A binder for this site on the doublecortin domain-containing protein of Rozella allomycis had to fit a surface made mostly of loops. Charged side chains, exposed backbone and a few hydrophobic groups lay close together there. The chemical problem was to cover that surface while compensating its polar groups for the water they would lose. All structures and binding effects described here were predicted by computation, and none was measured in a laboratory.

Target sequence: MPPSDVFSRLTNTSTYTGTHKEKLNALKKAEKPISIILFRNGDKNDQGYKLMVKNFRTFDQVLRCATENVKLITGPVKKIYKSDLKTRIRSIDEFQDGECYLCCSGEAPNPGRLPTAMKVENQ

Starting minibinder, 75 residues long: SRRAFERTIDEFMDYLERGRDPDHYAELTYRIVNGLTDREYRELYRLSRAYRADPAGGREPLRRFLLRVRRARAQ

The two are predicted to dock like this:
Amino acid sequence: MPPSDVFSRLTNTSTYTGTHKEKLNALKKAEKPISIILFRNGDKNDQGYKLMVKNFRTFDQVLRCATENVKLITGPVKKIYKSDLKTRIRSIDEFQDGECYLCCSGEAPNPGRLPTAMKVENQ
Amino acid sequence: SRRAFERTIDEFMDYLERGRDPDHYAELTYRIVNGLTDREYRELYRLSRAYRADPAGGREPLRRFLLRVRRARAQ
Repeated sequence: MPPSDVFSRLTNTSTYTGTHKEKLNALKKAEKPISIILFRNGDKNDQGYKLMVKNFRTFDQVLRCATENVKLITGPVKKIYKSDLKTRIRSIDEFQDGECYLCCSGEAPNPGRLPTAMKVENQ
Repeated sequence: SRRAFERTIDEFMDYLERGRDPDHYAELTYRIVNGLTDREYRELYRLSRAYRADPAGGREPLRRFLLRVRRARAQ
């Protein structure tokens, strides 16, 4: 099946099956104006990098953008955690608007050196 | 503690000489930043990125930085 060109694929040939609703929901998610704030693990003074999720189609694209802009001292961004420092984000659909996330390379989150600008919820 | 920090510096310098595992580099960098001032962190940041872009050219400046920080804490 041709992937990613969902808009042209939703024209009327597959309408009114259960998958039509799922495709419409995917279109809404892809167009949703979600922004997030990414922080550098271990840097108390990091002010955060705002990222518009709609600019990306894959999680790997987000990781590459984060690598270039968050600029971890430890290396490329390999892992992104929710502010609870326990829940790892593995897909674009898991991002929530306005939320803060912590970026790590291969290391674990550092609760002793969290950016002070990062809002940490329900520790 | 001062001694744990000095051991981490020594491990980092060993890594620079025989470096192999980027996850080990990340761990060493992570452990060191807890003992750095903001000014030292910014310098480590610059030197670390230069080292990753050009290990042959960046190794010696990073090693000298680690030695300077080690000596500053030993006194």

The binder met the target with its second and third helices. Helix 2 ran past target Thr74, Glu107 and Asn110, while helix 3 lay against target Arg40, Asp43 and the stretch from Lys71 to Gly75. Each design was made from the best design so far and compared with it, and only designs that improved on it were carried forward.

The first design had tyrosine in place of Ala26 and isoleucine in place of Val33 on helix 2, with asparagine in place of Ser48 on helix 3. Ala26 had rested on target Thr74, Val33 had grazed target Gly42 and Arg113, and Ser48 had hydrogen-bonded to the backbone of target Ile73. The calculation strongly favored this design, and all three substitutions were kept. Tyr26 covered target Thr74 through Pro76, Ile33 reached target Ile73, Thr74 and Glu107 and bonded through its backbone to Arg113, and Asn48 stayed against target Ile73. Broader packing probably outweighed the loss of a salt bridge between binder Asp23 and target Lys78, although no single substitution could be credited.

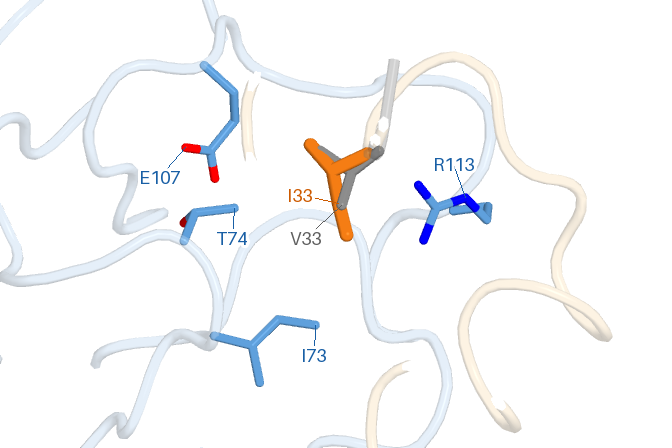
Isoleucine (orange) in place of Val33 (gray), with target Ile73, Thr74, Glu107 and Arg113 in blue and the old binder laid onto the new pose. Throughout, dashed lines are the polar contacts of just the one model drawn; the text counts only contacts that most of the models share.

The next design put glutamine in place of Tyr30, whose ring on helix 2 had lain against target Thr74, Gly106 and Glu107. The modelled interface deteriorated. Gln30 hydrogen-bonded to the backbone of target Ala108, but the binder shifted, and its Thr29 and Ile33 left target Ile73. In this setting, the new bond apparently did not repay the lost packing.

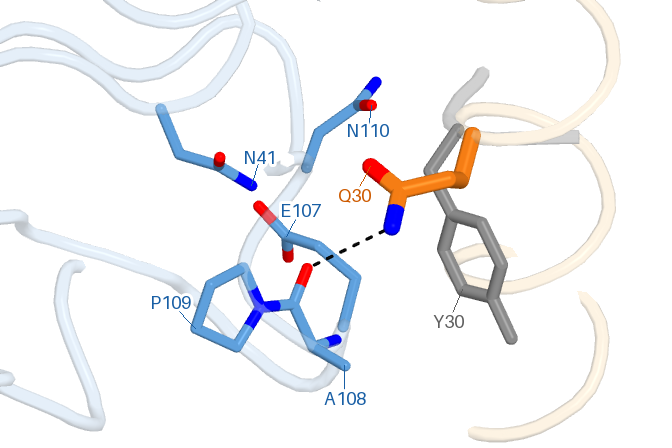
Glutamine in place of Tyr30 near target Glu107, Ala108 and Asn110, with the old binder superimposed on the new pose.

Phenylalanine in place of Leu36 came with isoleucine in place of both Arg42 and Leu44. Leu36, in the connecting loop, had bonded through its backbone to target Arg113. On helix 3, Arg42 had skirted target Asp43 through Asn45, and Leu44 had contacted target Ile73. This combination was disfavored by the calculation. Ile42 reached target Lys71 and Ile44 retained the Ile73 contact, but Phe36 had no steady partner, so the missing loop bond may have contributed.

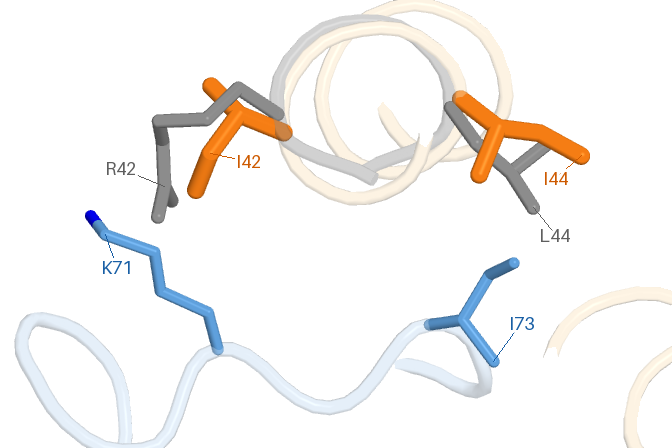
Isoleucine in place of Arg42 and Leu44 near target Lys71 and Ile73, with the old binder laid onto the new pose.

Another design carried valine in place of Asn34, glutamine in place of Leu36 and histidine in place of Arg42. Asn34, on helix 2, had touched target Asn110 and bonded to the backbone of Ala108, while the other two had the contacts just described. The calculation strongly disfavored the result. No reliable binding arrangement emerged, leaving the new contacts unknown. Valine's inability to form side-chain hydrogen bonds was one possible cause.

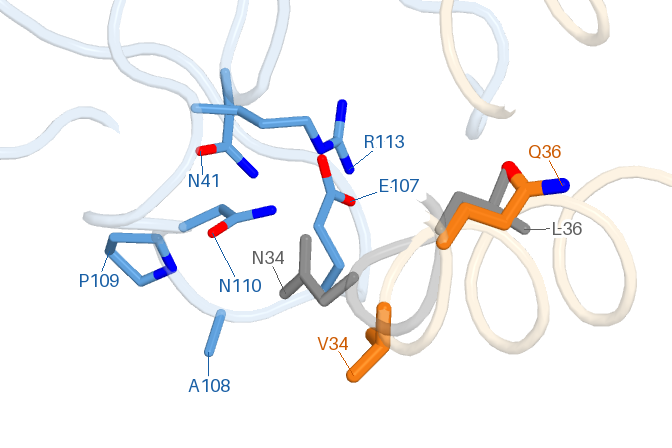
Valine in place of Asn34 and glutamine in place of Leu36, laid onto the earlier pose near target Ala108, Asn110 and Arg113.

Glutamate in place of Pro22 altered a helix 2 residue with no lasting target contact. The modelled interface deteriorated sharply. Glu22 likewise found no partner, and binder Thr29 and Tyr30 lost their packing against target Thr74, although binder Asp38 gained salt bridges. Direct contacts at position 22 could not explain this; the rigid proline may have helped to position the helix.

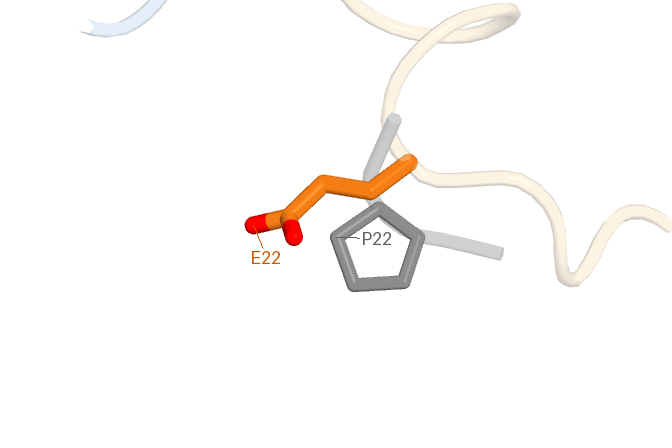
Glutamate in place of Pro22, with no target residue near enough to be drawn.

Next came isoleucine in place of Tyr26, asparagine in place of Arg42 and histidine in place of Tyr45. Tyr26 had covered target Thr74 through Pro76, Arg42 had been peripheral, and Tyr45 on helix 3 had lain against target Ile73 and bonded to Arg40. The calculation disfavored the design. Ile26 still touched target Thr74 and Pro76, Asn42 had no steady contact, and His45 bonded to the backbone of target Lys71 instead. The pose moved and binder Ile33 left target Ile73 and Thr74, a plausible cost of shrinking two aromatic residues together.

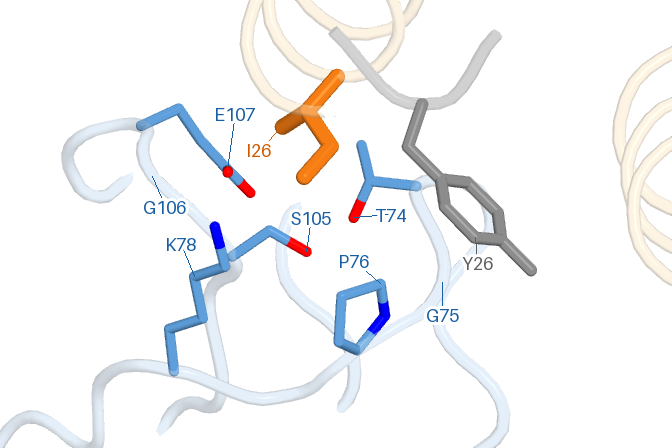
Isoleucine in place of Tyr26, beside target Thr74, Gly75, Pro76 and Ser105.

Leucine in place of Arg52 changed a helix 3 residue that had bonded to the backbone of target Leu72 at the start but now lacked a steady partner. The modelled interface improved, and this became the best design so far. Leu52 settled against target Thr74, and in the shifted pose binder Tyr25 reached it too. A compact hydrocarbon side chain probably suited this uncharged stretch of loop better than a long, charged one.

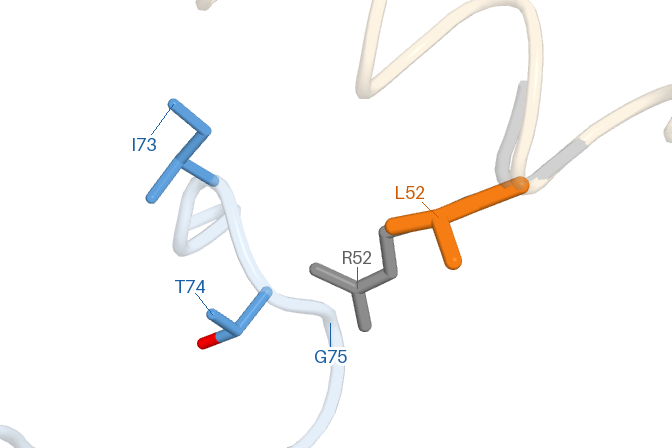
Leucine in place of Arg52 near target Ile73, Thr74 and Gly75, with the old binder superimposed on the new pose.

The following design had alanine in place of Tyr26, glutamine in place of Tyr30 and methionine in place of Leu44. Tyr26 had spread over target Thr74, Pro76, Lys78, Ser105 and Gly106; Tyr30 had touched target Asn41, Ile73 and Thr74 and bonded to Glu107; Leu44 had rested on target Ile73. The calculation favored this design, so all three substitutions were carried forward. Gln30 hydrogen-bonded to target Glu107, Asn110 and the Asn41 backbone, Ala26 fitted against target Thr74 and Glu107, and Met44 only brushed target Ile73. Because glutamine alone had been disfavored earlier, its value seemed to depend on context. The smaller residue one helical turn away may have let it settle differently, although binder positions 44 and 52 had changed too.

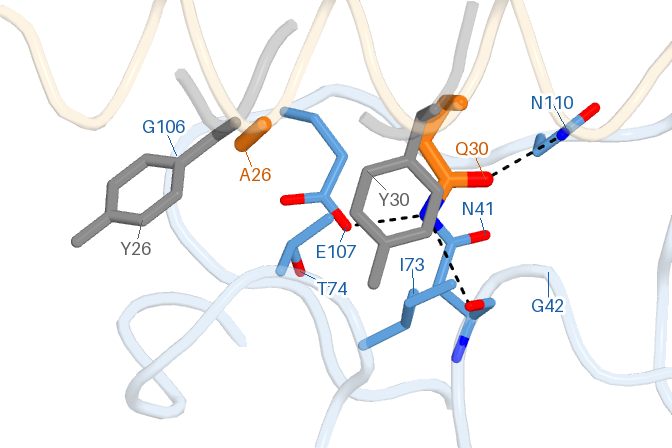
Glutamine in place of Tyr30 and alanine in place of Tyr26, with target Asn41, Thr74, Glu107 and Asn110.

Threonine in place of Asn34 replaced a hydrogen-bond partner of target Asn110. The calculation showed no clear preference, and asparagine stayed. Thr34 bonded to the same residue, suggesting that a small hydroxyl side chain could do the amide's job.

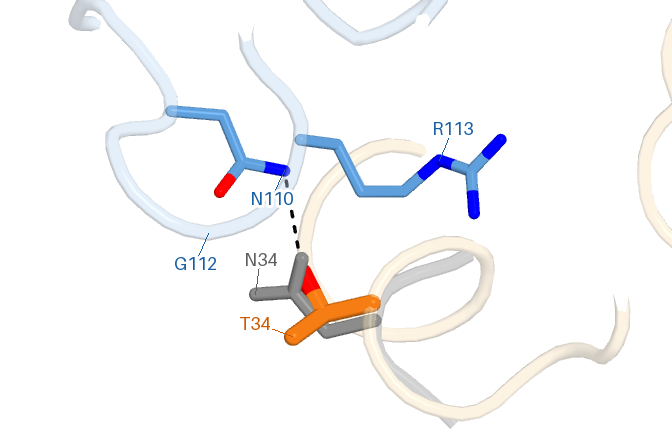
Threonine in place of Asn34, near target Asn110, Gly112 and Arg113.

Tyrosine in place of Gln30 was then combined with valine in place of Ile33 and leucine in place of Val69. Gln30 had held its polar network, Ile33 had touched target Gly42 and Arg113, and Val69 on helix 4 had no stable contact. The modelled interface was about as good as before. Tyr30 lay against target Glu107, Ala108 and Asn110, Val33 retained target Arg113, and Leu69 stayed out of contact. Ring packing and new salt bridges from binder Asp38 may have offset the lost hydrogen bonds.

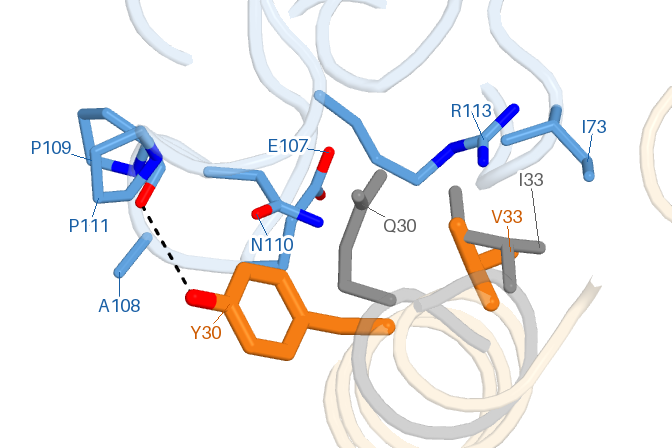
Tyrosine in place of Gln30 and valine in place of Ile33, with target Glu107, Ala108, Asn110 and Arg113.

A further design put proline in place of Tyr25, glutamate in place of Ala26 and phenylalanine in place of Leu52. Tyr25 and Ala26 had both met target Thr74, and Leu52 had rested on target Gly75. It was disfavored by the calculation. Glu26 formed a salt bridge with target Lys78 and Phe52 covered target Ile73 through Gly75, but Pro25 lost contact and binder Gln30 lost its bond to target Glu107. Proline lacks the backbone hydrogen that a helix uses for bonding, so it may have cost more than the added contacts supplied.

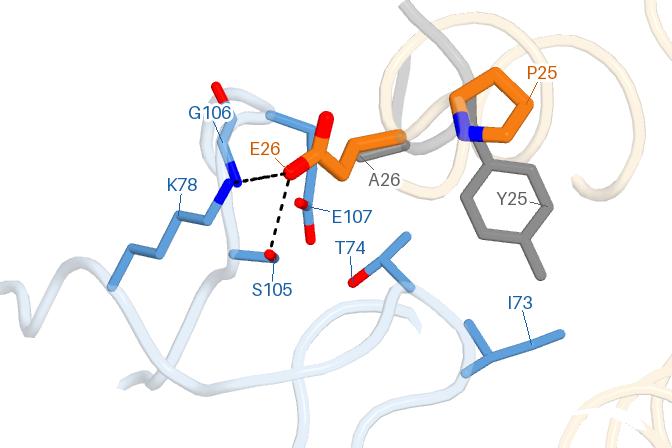
Glutamate in place of Ala26 and proline in place of Tyr25, near target Thr74, Lys78, Ser105 and Gly106.

Asparagine in place of Gln30 shortened the side chain that had linked target Asn41, Glu107 and Asn110. The modelled interface neither improved nor deteriorated appreciably. Asn30 still bonded to target Asn110 and found the backbone of Ala108, so the loop apparently offered alternative partners to a shorter amide.

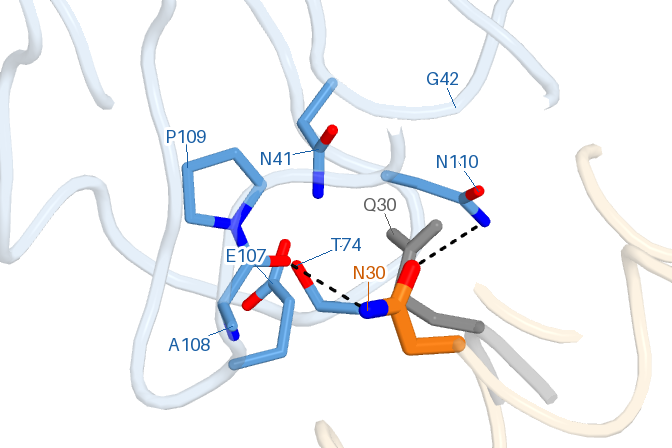
Asparagine in place of Gln30, among target Asn41, Glu107, Ala108 and Asn110.

Asparagine in place of Gln30 appeared again, with tyrosine in place of Arg49 and isoleucine in place of Leu52. Gln30 had made the links just described and Leu52 had met target Gly75. Arg49, on helix 3, had lain against target Lys71 despite their like charges and bonded to the backbone of Leu72. The calculation disfavored this set. Asn30 behaved as before, Ile52 made only glancing contact, and Tyr49 touched target Lys71 without the backbone bond. With asparagine tolerated alone, the helix 3 substitutions were the likelier cause.

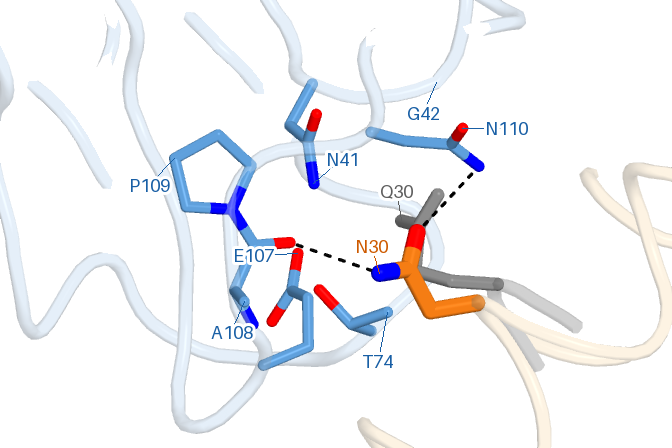
Asparagine in place of Gln30, shown with target Asn41, Thr74, Glu107 and Asn110.

Isoleucine in place of Leu52, the residue resting on target Gly75, was then tried alone. The calculation was essentially indifferent. Ile52 only skimmed target Leu72 through Gly75, suggesting that tight packing was unnecessary here. This pointed to Tyr49, or the combination itself, as the previous design's weakness.

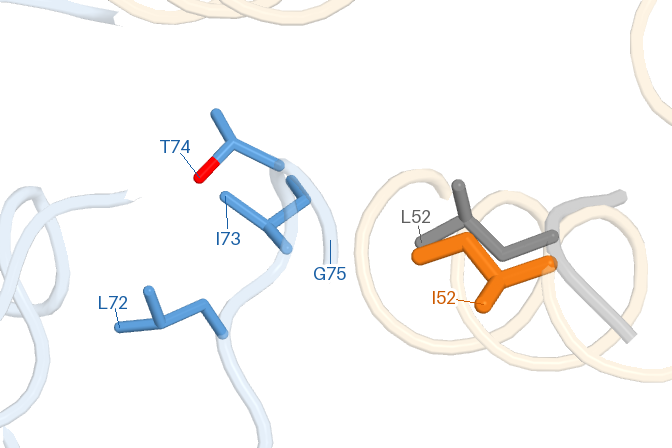
Isoleucine in place of Leu52, alongside target Leu72 through Gly75.

Glutamate in place of Asn34 accompanied phenylalanine in place of Leu36 and tyrosine in place of Arg49. Asn34 had bonded to target Asn110, Leu36 had grazed target Arg113, and Arg49 had engaged target Lys71 and Leu72. The modelled interface deteriorated greatly. Phe36 gained a backbone bond to target Arg113, but Glu34 and Tyr49 lost their predecessors' hydrogen bonds, and binder Tyr41 and Tyr45 lost theirs to target Asp43 and Arg40. A longer, charged residue at position 34 may have compounded any penalty from Tyr49.

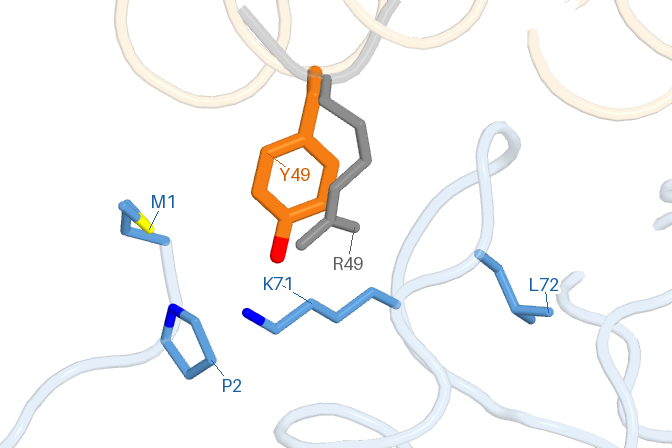
Tyrosine in place of Arg49, near target Met1, Pro2, Lys71 and Leu72.

Another design had asparagine in place of Asp23, leucine in place of Tyr41 and glutamate in place of Arg49. Asp23 on helix 2 had regained its salt bridge with target Lys78, Tyr41 on helix 3 had covered target Gly42 and Arg113 and bonded to Asp43, and Arg49 had engaged target Lys71 and Leu72. The calculation heavily disfavored it. Asn23 kept a hydrogen bond to target Lys78, while Leu41 and Glu49 scarcely reached the target. Losing the charge pair and the aromatic contact together probably contributed.

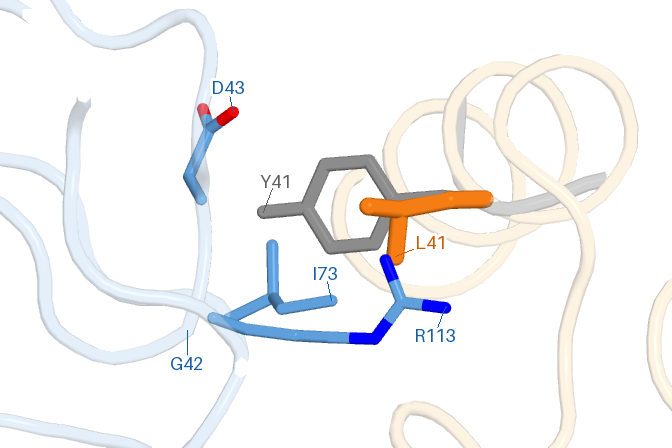
Leucine in place of Tyr41, with target Gly42, Asp43, Ile73 and Arg113.

Leucine in place of both Gln30 and Asp38 came with glutamine in place of Arg49. Gln30 had held its polar network, Asp38 on helix 3 had brushed target Arg113, and Arg49 had bonded to target Leu72. A large deterioration of the modelled interface followed. Gln49 preserved that bond, Leu38 had no steady partner, and Leu30 touched target Asn41 and Thr74 without hydrogen bonding. The pose shifted and the salt bridge to target Lys78 disappeared. A purely hydrophobic residue at position 30 may have left nearby polar groups unsatisfied.

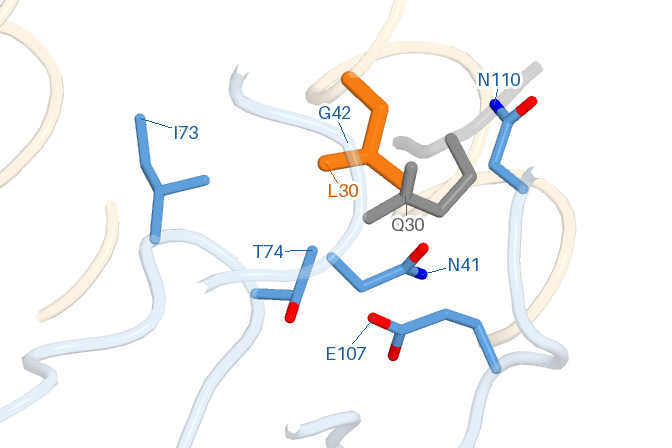
Leucine in place of Gln30, among target Asn41, Thr74, Glu107 and Asn110.

Methionine in place of Arg49 removed the positive side chain that had lain beside target Lys71 and bonded to Leu72. The modelled interface held about level. Met49 only brushed target Lys71 through Ile73, so relief of charge repulsion may have balanced the lost contacts. Losing arginine's backbone bond was therefore unlikely, by itself, to explain the designs containing Tyr49 or Glu49.

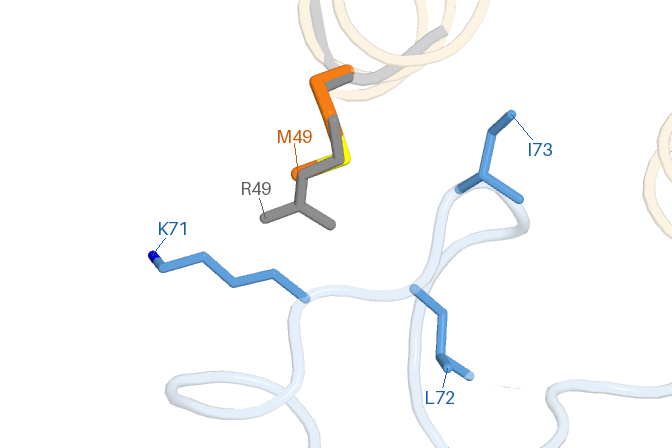
Methionine in place of Arg49, beside target Lys71, Leu72 and Ile73.

The best design overall was the one that restored Ala26 while adding Gln30 and Met44, and it also retained Ile33, Asn48 and Leu52. The calculation strongly favored it over the start, and its interface was predicted with confidence.

Its sequence was: SRRAFERTIDEFMDYLERGRDPDHYAELTQRIINGLTDREYREMYRLNRAYLADPAGGREPLRRFLLRVRRARAQ

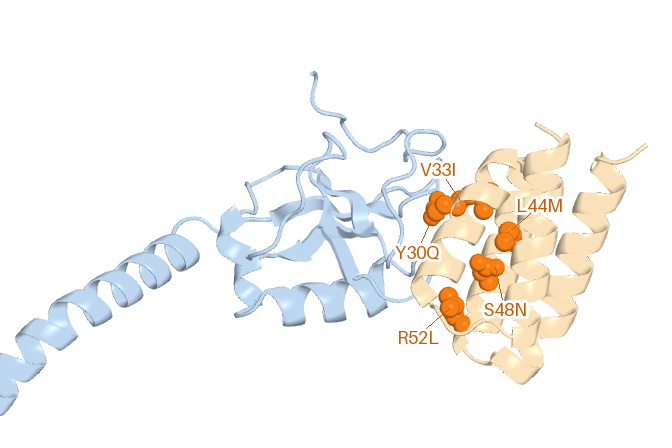
The final complex, with the target pale blue, the binder pale orange and side chains that differ from the start as orange spheres.

Taken together, the predictions favored a binder that enclosed target Ile73 through Gly75 with uncharged side chains, here Tyr25, Ala26, Thr29, Tyr45, Asn48 and Leu52, with isoleucine serving about equally at 52. Around that patch, binder Asp23 paired with target Lys78, binder Ile33 lay against target Gly42 and Arg113, and binder Tyr41 and Tyr45 combined ring packing with hydrogen bonds to target Asp43 and Arg40. Facing target Glu107 through Asn110, the predictions favored side chains capable of hydrogen bonding: glutamine, asparagine or tyrosine at binder position 30, depending on its neighbors, and asparagine or threonine at 34. Binder position 49 accepted arginine or methionine.

The clearest predicted warning was against glutamate in place of binder Pro22, even though that position made no steady contact. The predictions also counted against binders with proline at 25, leucine at 30, valine or glutamate at 34, tyrosine at 49, or replacements for Asp23, Tyr41 or Tyr45, although each of these was seen only alongside other substitutions.